# Editing a Minibinder Against Ferritin

Target, ferritin: MASQAQKPLCEACRVAVNYVASYELNINDVYFTMTCYYDEESDAPVYVPFFQDQAEVKRAHAKQFIKYLKERQSKICLPVTKRPDIEYWGTDLQAIVIALEMEKELHKHLQELKSLASKNSETDLLEFLKKFLVKQKRNIKVFGIPA

Starting binder, a 94-residue minibinder: SRIIRRLQRLIDKFVPVANDNDRLKEIIILLRQLYQMIKDGTDDDSDEFNYALERLLEIIFQASDGEYDDLYSRLFHLVIELNRYRRRRRRRRR

Folding the sequences together gives this model.
Amino acid sequence: MASQAQKPLCEACRVAVNYVASYELNINDVYFTMTCYYDEESDAPVYVPFFQDQAEVKRAHAKQFIKYLKERQSKICLPVTKRPDIEYWGTDLQAIVIALEMEKELHKHLQELKSLASKNSETDLLEFLKKFLVKQKRNIKVFGIPA
Amino acid sequence: SRIIRRLQRLIDKFVPVANDNDRLKEIIILLRQLYQMIKDGTDDDSDEFNYALERLLEIIFQASDGEYDDLYSRLFHLVIELNRYRRRRRRRRR
Repeated sequence: MASQAQKPLCEACRVAVNYVASYELNINDVYFTMTCYYDEESDAPVYVPFFQDQAEVKRAHAKQFIKYLKERQSKICLPVTKRPDIEYWGTDLQAIVIALEMEKELHKHLQELKSLASKNSETDLLEFLKKFLVKQKRNIKVFGIPA
Repeated sequence: SRIIRRLQRLIDKFVPVANDNDRLKEIIILLRQLYQMIKDGTDDDSDEFNYALERLLEIIFQASDGEYDDLYSRLFHLVIELNRYRRRRRRRRR
């Protein structure tokens, strides 16, 4: 089958996809930092493998977004995104709050990208985003709803 | 025993829905192991306790369907509470 001959993403969507990919990498970096914080010197070693796994998920997602840019013959230009101001003193609860905050922000960016894709008739991009939106909504529900 | 009651209540919520779901069955096994370790007083500094918590977190975030997300959220926060319980016991021992 010949490759799907699609024109490049519209500029607005191209920029937004690049931003989401960059934000996924920013979350990966924060979660990696958390694994370093919760090493053997911490009373909560269970969080080391947990945040390591979550970091790898974000890295994999960023890779999928970058691959999508290539498939759409669109420029890869990842903007520098600011990491939130985080102090890692204190409890594992603070780490979970930070994680929830970043997951909510990512979801917001994904929803904005979905709206932009719809506005610009980027139907292929809308289909690509479906699984990420579903996963992100689930993540927020799991992290954020107290028992 | 507040933590014990929360463990039992969550086990009771998982049992009726776990019949055909290996993932949910594993959660129940792990929760019962944690329950027993706390009742026996063998939970502090236990590699088995830490492994059970690590495995529960892995199961929660490997799930791909949304059907049990409320239960998974409750389980996630119980794992956080169990870890805090373990930290308090370690401090008293010192």

Ferritin is the protein that stores iron in cells. Everything here, the complexes as well as the verdicts on binding, was computed by modelling target and binder together; nothing was measured.

The starting binder laid its third and fourth helices across the target. Target residues Val46, Phe50, Ile96, Val142 and Phe143 formed a greasy surface. Around it sat charge: Asp43 and Asp92 on one side, Arg138 and Lys141 on the other. The target's backbone near Lys141 to Phe143 also offered hydrogen bonds. Each variant below was compared with the parent, meaning the best design up to that point.

## F61L

The first edit swapped Phe61, on the binder's helix 3, for leucine. The binder bearing F61L was predicted to stick to the target far worse than the parent, which stayed unchanged. Phe61 had nestled against the target's Phe50, Gln54, Val142 and Phe143. The model of the variant never settled on a reliable pose, so its new contacts can't be read. Leucine is smaller and lacks the aromatic ring, which probably left this greasy patch poorly filled.

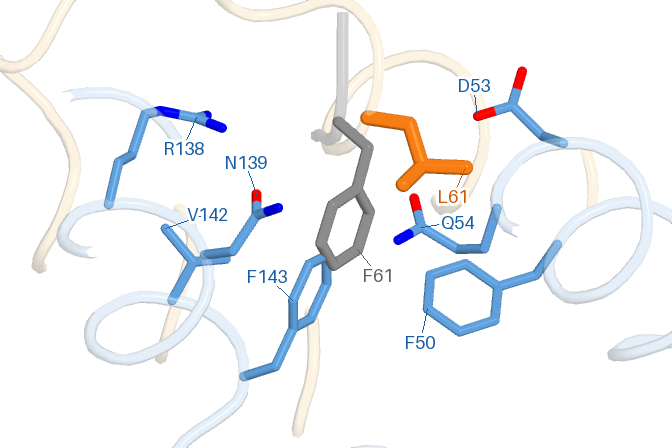
F61L, with the old side chain in gray, the new one in orange and target residues including Phe50, Val142 and Phe143 in blue. Throughout, dashed lines are the polar contacts of just the one model drawn; the discussion ignores those that don't recur across predictions.

## K39R

Next came Lys39, on helix 2, changed to arginine. Compared with the parent, K39R was predicted to produce looser binding, and the edit was dropped. Neither side chain held a steady contact with the target. The one recorded shift was elsewhere, where the binder's His77 picked up the target's Ile145. The contacts don't explain this result.

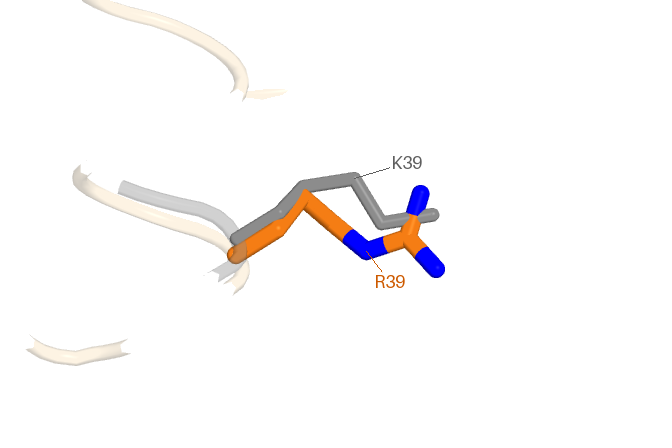
K39R on the binder, with no target residue close enough to be drawn.

## D70E/I80L/R87K

Three helix 4 edits then went in together. With D70E/I80L/R87K in place, the binder was predicted to underperform the parent, so none was kept. Glu70 gained a hydrogen bond to the backbone of the target's Ala147, and Leu80 added Tyr47 to the old contact with Ile96. Lys87 stayed against Asp43 but lost arginine's salt bridge with Asp92. Binder Glu54 also lost touch with Pro49. Gains and losses were mixed, and the trio can't tell us which edit did the harm.

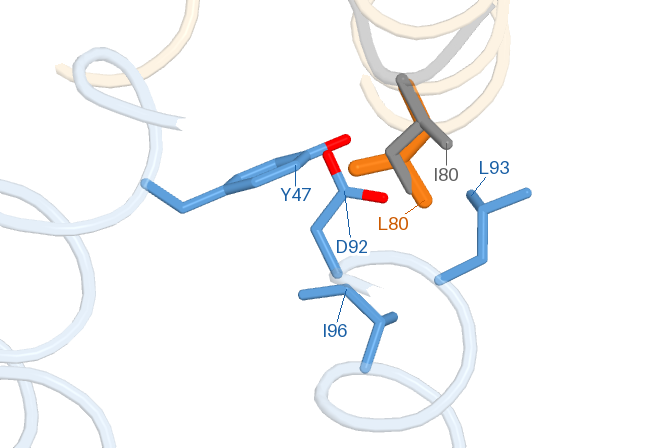
I80L, drawn with target residues Tyr47, Asp92, Leu93 and Ile96.

## S73D

Ser73, in the middle of helix 4, became aspartate. With S73D, the binder was expected to bind far less tightly, and the parent stood. The serine had made side-chain hydrogen bonds to the backbone of the target's Lys141 and Val142, while resting on Val142. The variant gave no dependable pose. A likely reason is that a charged carboxylate was a poor stand-in for a small, neutral hydroxyl here.

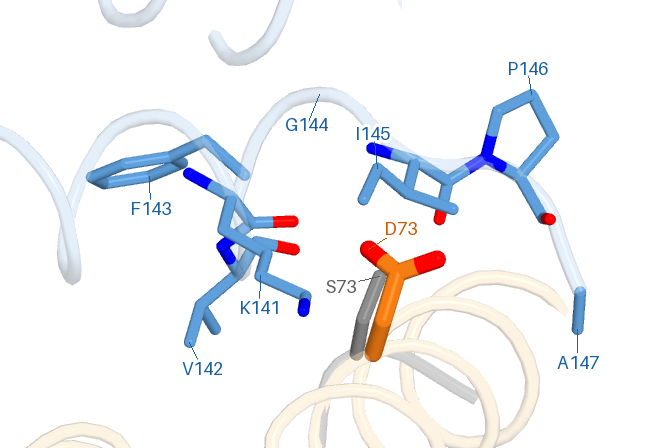
S73D laid onto the parent's pose, with target residues Lys141 through Ala147.

## S73E/F76M/N83Y

The same serine was tried as glutamate, along with two helix 4 neighbors. Predicted binding after S73E/F76M/N83Y was far weaker, and the parent carried on. Phe76 had sat among the target's Phe50, Ile96, Val142 and Phe143, and Asn83 had rested on Tyr47. No trustworthy pose came back. The edits disturbed both a hydrogen-bonding site and an aromatic anchor, but their separate costs can't be sorted out.

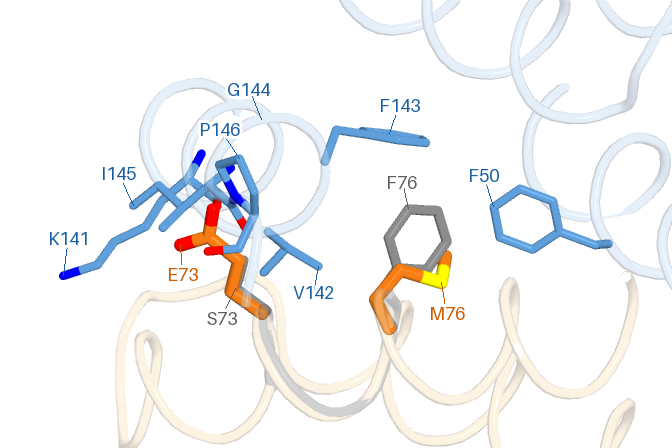
S73E and F76M laid onto the parent's pose, with target residues including Phe50, Lys141, Val142 and Phe143.

## N50Y

Asn50, on helix 3, was replaced by tyrosine. With N50Y, the binder was predicted to rank far below the parent, and the asparagine was retained. It had only grazed the target's Pro45 and Val46, so little was there to lose. The variant's pose was unreliable; perhaps the much bulkier ring didn't fit at this edge.

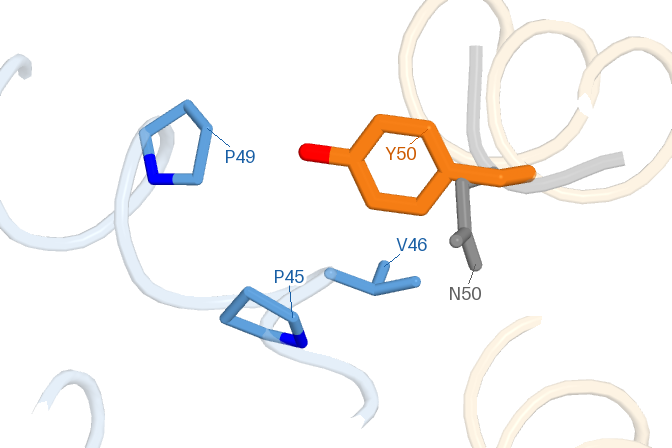
N50Y beside target residues Pro45, Val46 and Pro49.

## L7I/A63V/N83I

This variant combined Leu7 on helix 1, Ala63 in the loop before helix 4, and Asn83 on helix 4. The binder bearing L7I/A63V/N83I was predicted to hold the target much worse than the parent, and all three edits were discarded. Leu7 had no steady target contact, Ala63 only brushed Arg138, and Asn83 lay on Tyr47. With no dependable pose for the variant, the contacts can't assign blame.

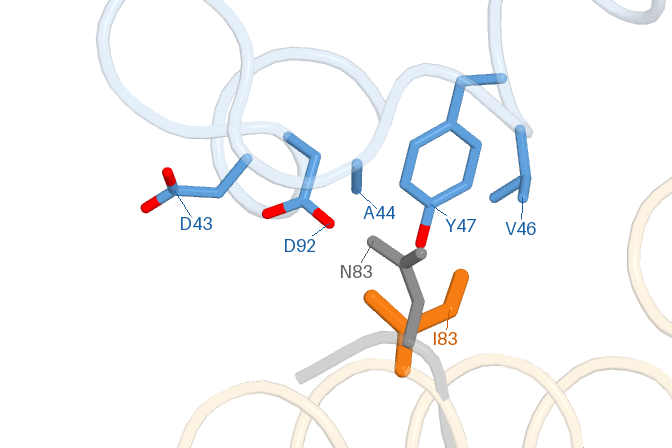
N83I near target residues Asp43, Ala44, Val46, Tyr47 and Asp92.

## D69Q/R74F/H77F

Three polar helix 4 residues were changed at once. Compared with the parent, D69Q/R74F/H77F was predicted to give far looser binding, and the parent was kept. Asp69 had formed a salt bridge with the target's Arg138. His77 had hydrogen-bonded to the backbone of Phe143 and leaned on Gly144 and Pro146, while Arg74 lightly touched Ala147. The new pose was unreliable. Glutamine can't supply aspartate's charge, nor phenylalanine's side chain a hydrogen bond, so either loss may have contributed.

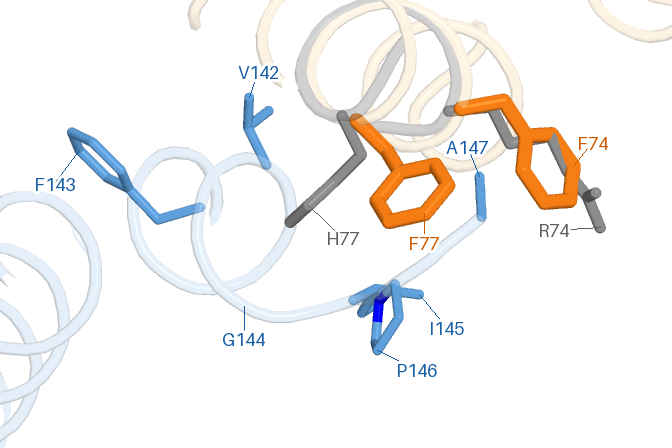
R74F and H77F laid onto the parent's pose, with target residues Val142 through Ala147.

## K39R/Y72A/N83V

K39R returned, now with two helix 4 edits. With K39R/Y72A/N83V in place, the binder was predicted to fall short of the parent, and the starting design still led. Val83 kept the contact with the target's Tyr47, and Ala72 still brushed Val142. Elsewhere, Ser73 lost its hydrogen bond to Val142's backbone, Phe76 lost Phe50, and Ile80 lost Ile96. K39R had already looked unfavorable alone, but the other two edits remained untested separately.

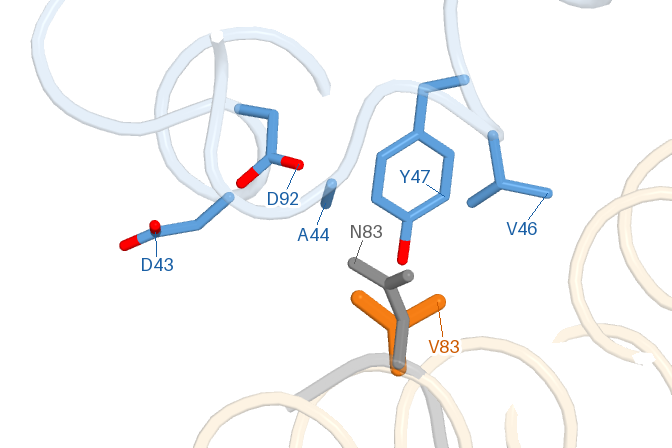
N83V with target residues Asp43, Ala44, Val46, Tyr47 and Asp92.

## E58R/A63G/Y72A

Glu58 on helix 3 became arginine, Ala63 in the loop became glycine, and Tyr72 on helix 4 became alanine. With E58R/A63G/Y72A, the binder was expected to bind more tightly, so all three edits were carried forward into a new parent. Glu58 had made no steady contact; Arg58 rested on the target's Pro49 and formed a salt bridge with Asp53. Gly63 made a backbone hydrogen bond to Arg138, and Ala72 settled on Val142. The opposite charges at Arg58 and Asp53 offer a plausible reason, though the trio shares the credit.

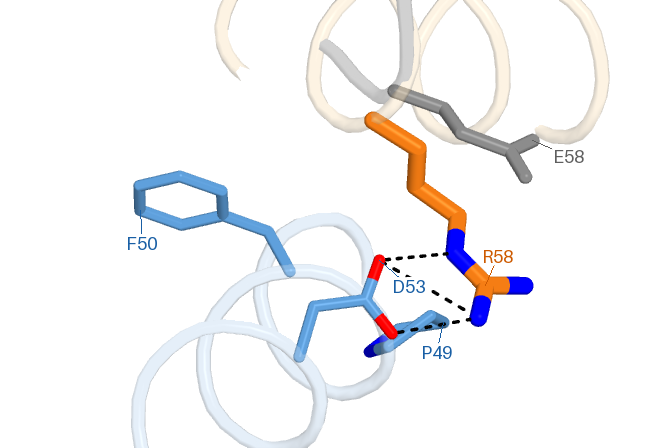
E58R beside target residues Pro49, Phe50 and Asp53.

## S73E

Glutamate was now tried alone at position 73, in the new parent. Binding after S73E was predicted to be weaker, and serine stayed. Ser73 had been hydrogen-bonding to the backbone of the target's Lys141, Val142 and Gly144. Glu73 merely skimmed Lys141 and Val142. Despite lysine's positive charge nearby, the longer acid apparently didn't replace those bonds.

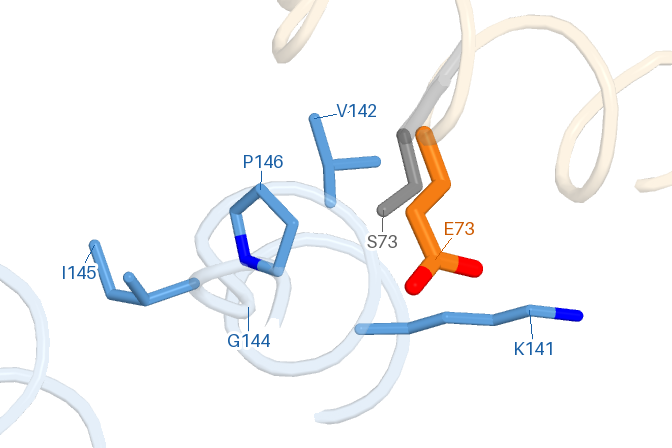
S73E with target residues Lys141, Val142, Gly144, Ile145 and Pro146.

## E54I

Glu54, facing the target from helix 3, was changed to isoleucine. With E54I, the binder was predicted to rank above the parent, and Ile54 joined the design. Both side chains touched the target's Val46 and Pro49, so the partners were the same but the chemistry was not. A greasy side chain probably suited those nonpolar neighbors better than a charged one. This edit stood alone, so the predicted gain was its own.

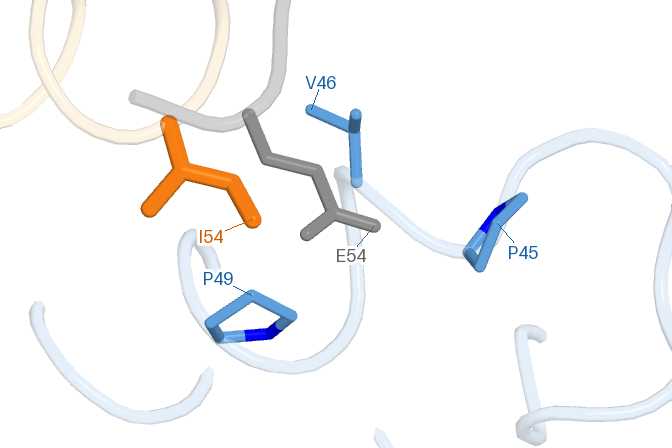
E54I against target residues Pro45, Val46 and Pro49.

## R87K

Arg87, near the end of helix 4, was tested as lysine. The binder bearing R87K was predicted to stick to the target about as well as the parent, and arginine was kept. Arg87 had rested on the target's Asp43 and paired with Asp92; Lys87 stayed on Asp43 and paired with it instead. Both residues carry a positive charge, which likely let either one serve beside these two acids.

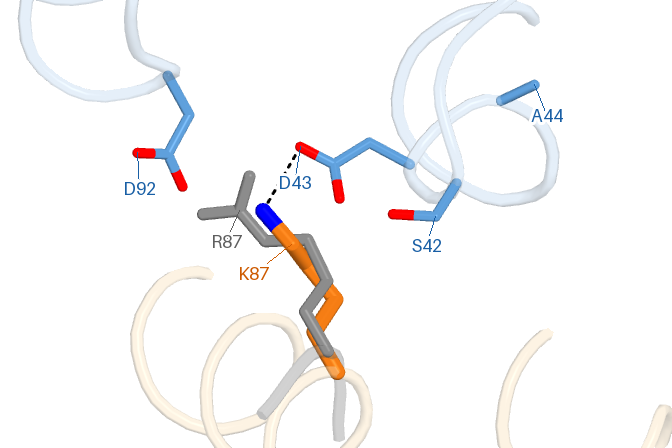
R87K among target residues Ser42, Asp43, Ala44 and Asp92.

## F61Y/D69S/N83D

This set revisited three interface positions, one on helix 3 and two on helix 4. Compared with the parent, F61Y/D69S/N83D was predicted to produce far looser binding, and the parent held. Tyr61 kept Phe50 and Phe143 but lost Val142. Ser69 still touched Lys141 but gave up the salt bridge with Arg138. Asp83 hydrogen-bonded to Val46's backbone, yet placed its negative charge near the target's Asp92. The lost charge pair and the new repulsion may both have hurt.

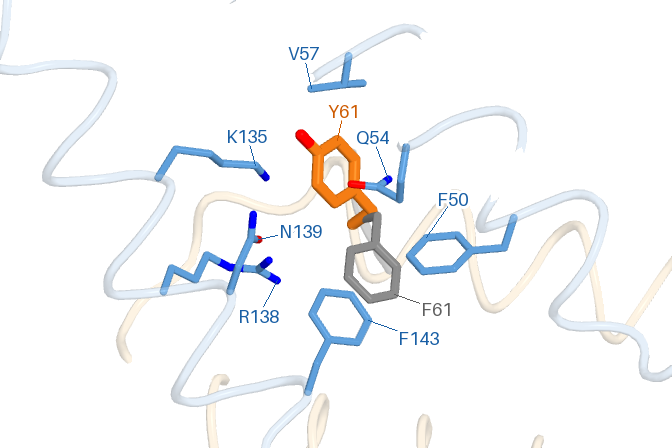
F61Y with target residues including Phe50, Gln54, Lys135, Asn139 and Phe143.

## N50P/D70E/N83V

Here Asn50 on helix 3 became proline, while Asp70 and Asn83 on helix 4 became glutamate and valine. With N50P/D70E/N83V in place, the binder was predicted to outperform the parent, and all three edits were carried forward. Pro50 moved from the target's Val46 to Pro45. Glu70 reached Pro146 and Ala147, with a hydrogen bond to Ala147's backbone. Val83 sat firmly on Asp43, Val46 and Tyr47, where asparagine had only skimmed. Longer reach at 70 and a greasier side chain at 83 are likely reasons, but the shares can't be separated.

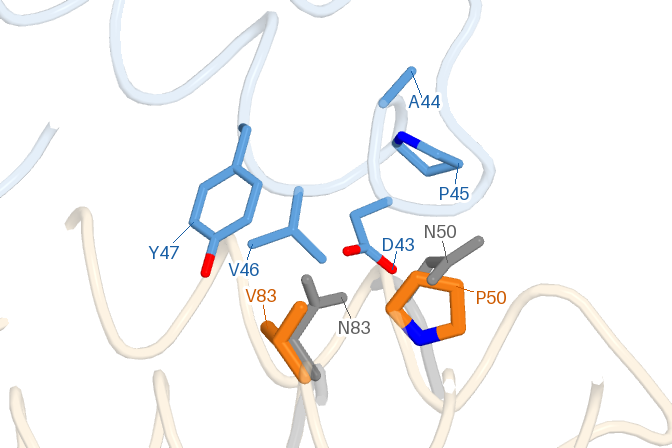
N50P and N83V with target residues Asp43 through Tyr47.

## L57F/E70R/S73T

Leu57 on helix 3 was enlarged to phenylalanine, while helix 4 took arginine at 70 and threonine at 73. With L57F/E70R/S73T, the binder was expected to bind far less tightly, and none of the edits stayed. Phe57 actually gained the target's Val46 and Tyr47. Arg70, however, lost Pro146 and Ala147 and only brushed Lys141, a residue of like charge. Thr73 kept just one of serine's three backbone partners, Lys141. Those losses may outweigh the gain, though no single edit can be blamed.

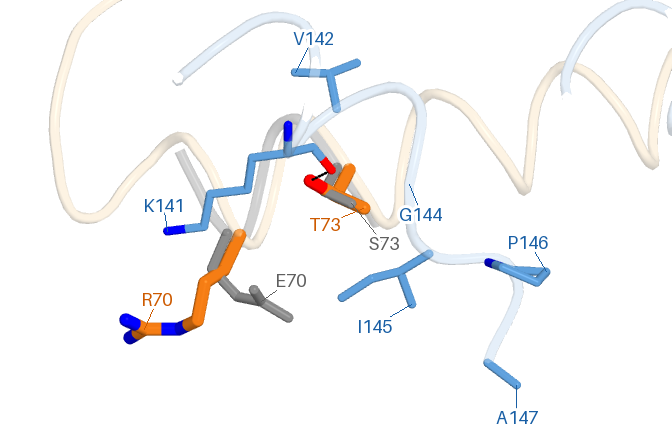
E70R and S73T with target residues Lys141, Val142 and Gly144 through Ala147.

## I80L

Finally, Ile80 on helix 4 was changed to leucine by itself. Predicted binding after I80L was about the same, and the parent kept its isoleucine. Leu80 held the target's Tyr47 and added Ile96, while the binder's Ser64 and Asp65 lost contacts with Arg138 and Val134. The two side chains are equally greasy and similar in size, which fits a near tie.

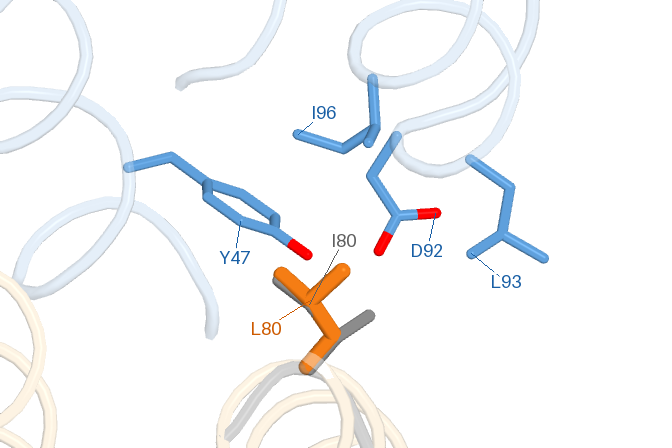
I80L near target residues Tyr47, Asp92, Leu93 and Ile96.

## The design that came out ahead

The best design was the N50P/D70E/N83V variant, which also carried E58R/A63G/Y72A and E54I. It was predicted to bind far better than the starting binder.

Final binder: SRIIRRLQRLIDKFVPVANDNDRLKEIIILLRQLYQMIKDGTDDDSDEFPYALIRLLRIIFQGSDGEYDELASRLFHLVIELVRYRRRRRRRRR

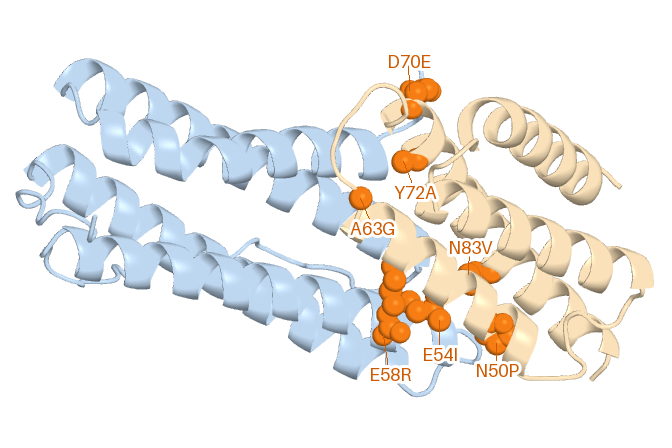
The whole final complex, with the target in pale blue, the binder in pale orange and the side chains that differ from the start as orange spheres.

## What this target wants from a binder

The predictions favored a greasy core. Phe61 and Phe76 covered the target's Phe50, Val142 and Phe143. Leucine at 61 fared badly alone, while tyrosine there and methionine at 76 failed only in company. Isoleucine at 54 was the clearest single gain. Valine at 83 appeared in both a weaker and a stronger set, so its value depended on context or companions. At 80, isoleucine and leucine looked interchangeable in the final design.

Around that core, the predictions favored matched charge: Asp69 facing Arg138, Arg58 facing Asp53, and arginine or lysine at 87 near Asp43 and Asp92. Only the swap at 87 was isolated.

Ser73 deserved the most protection. Its small hydroxyl served the target's backbone, and both acids tested alone there were predicted to weaken binding. Glutamate at 70 looked useful for reaching Ala147, though only in mixed sets. At 50, the predictions advised against tyrosine; proline was tolerated in a winning set. K39R was a reminder that a residue far from the target can matter for reasons the contacts don't show.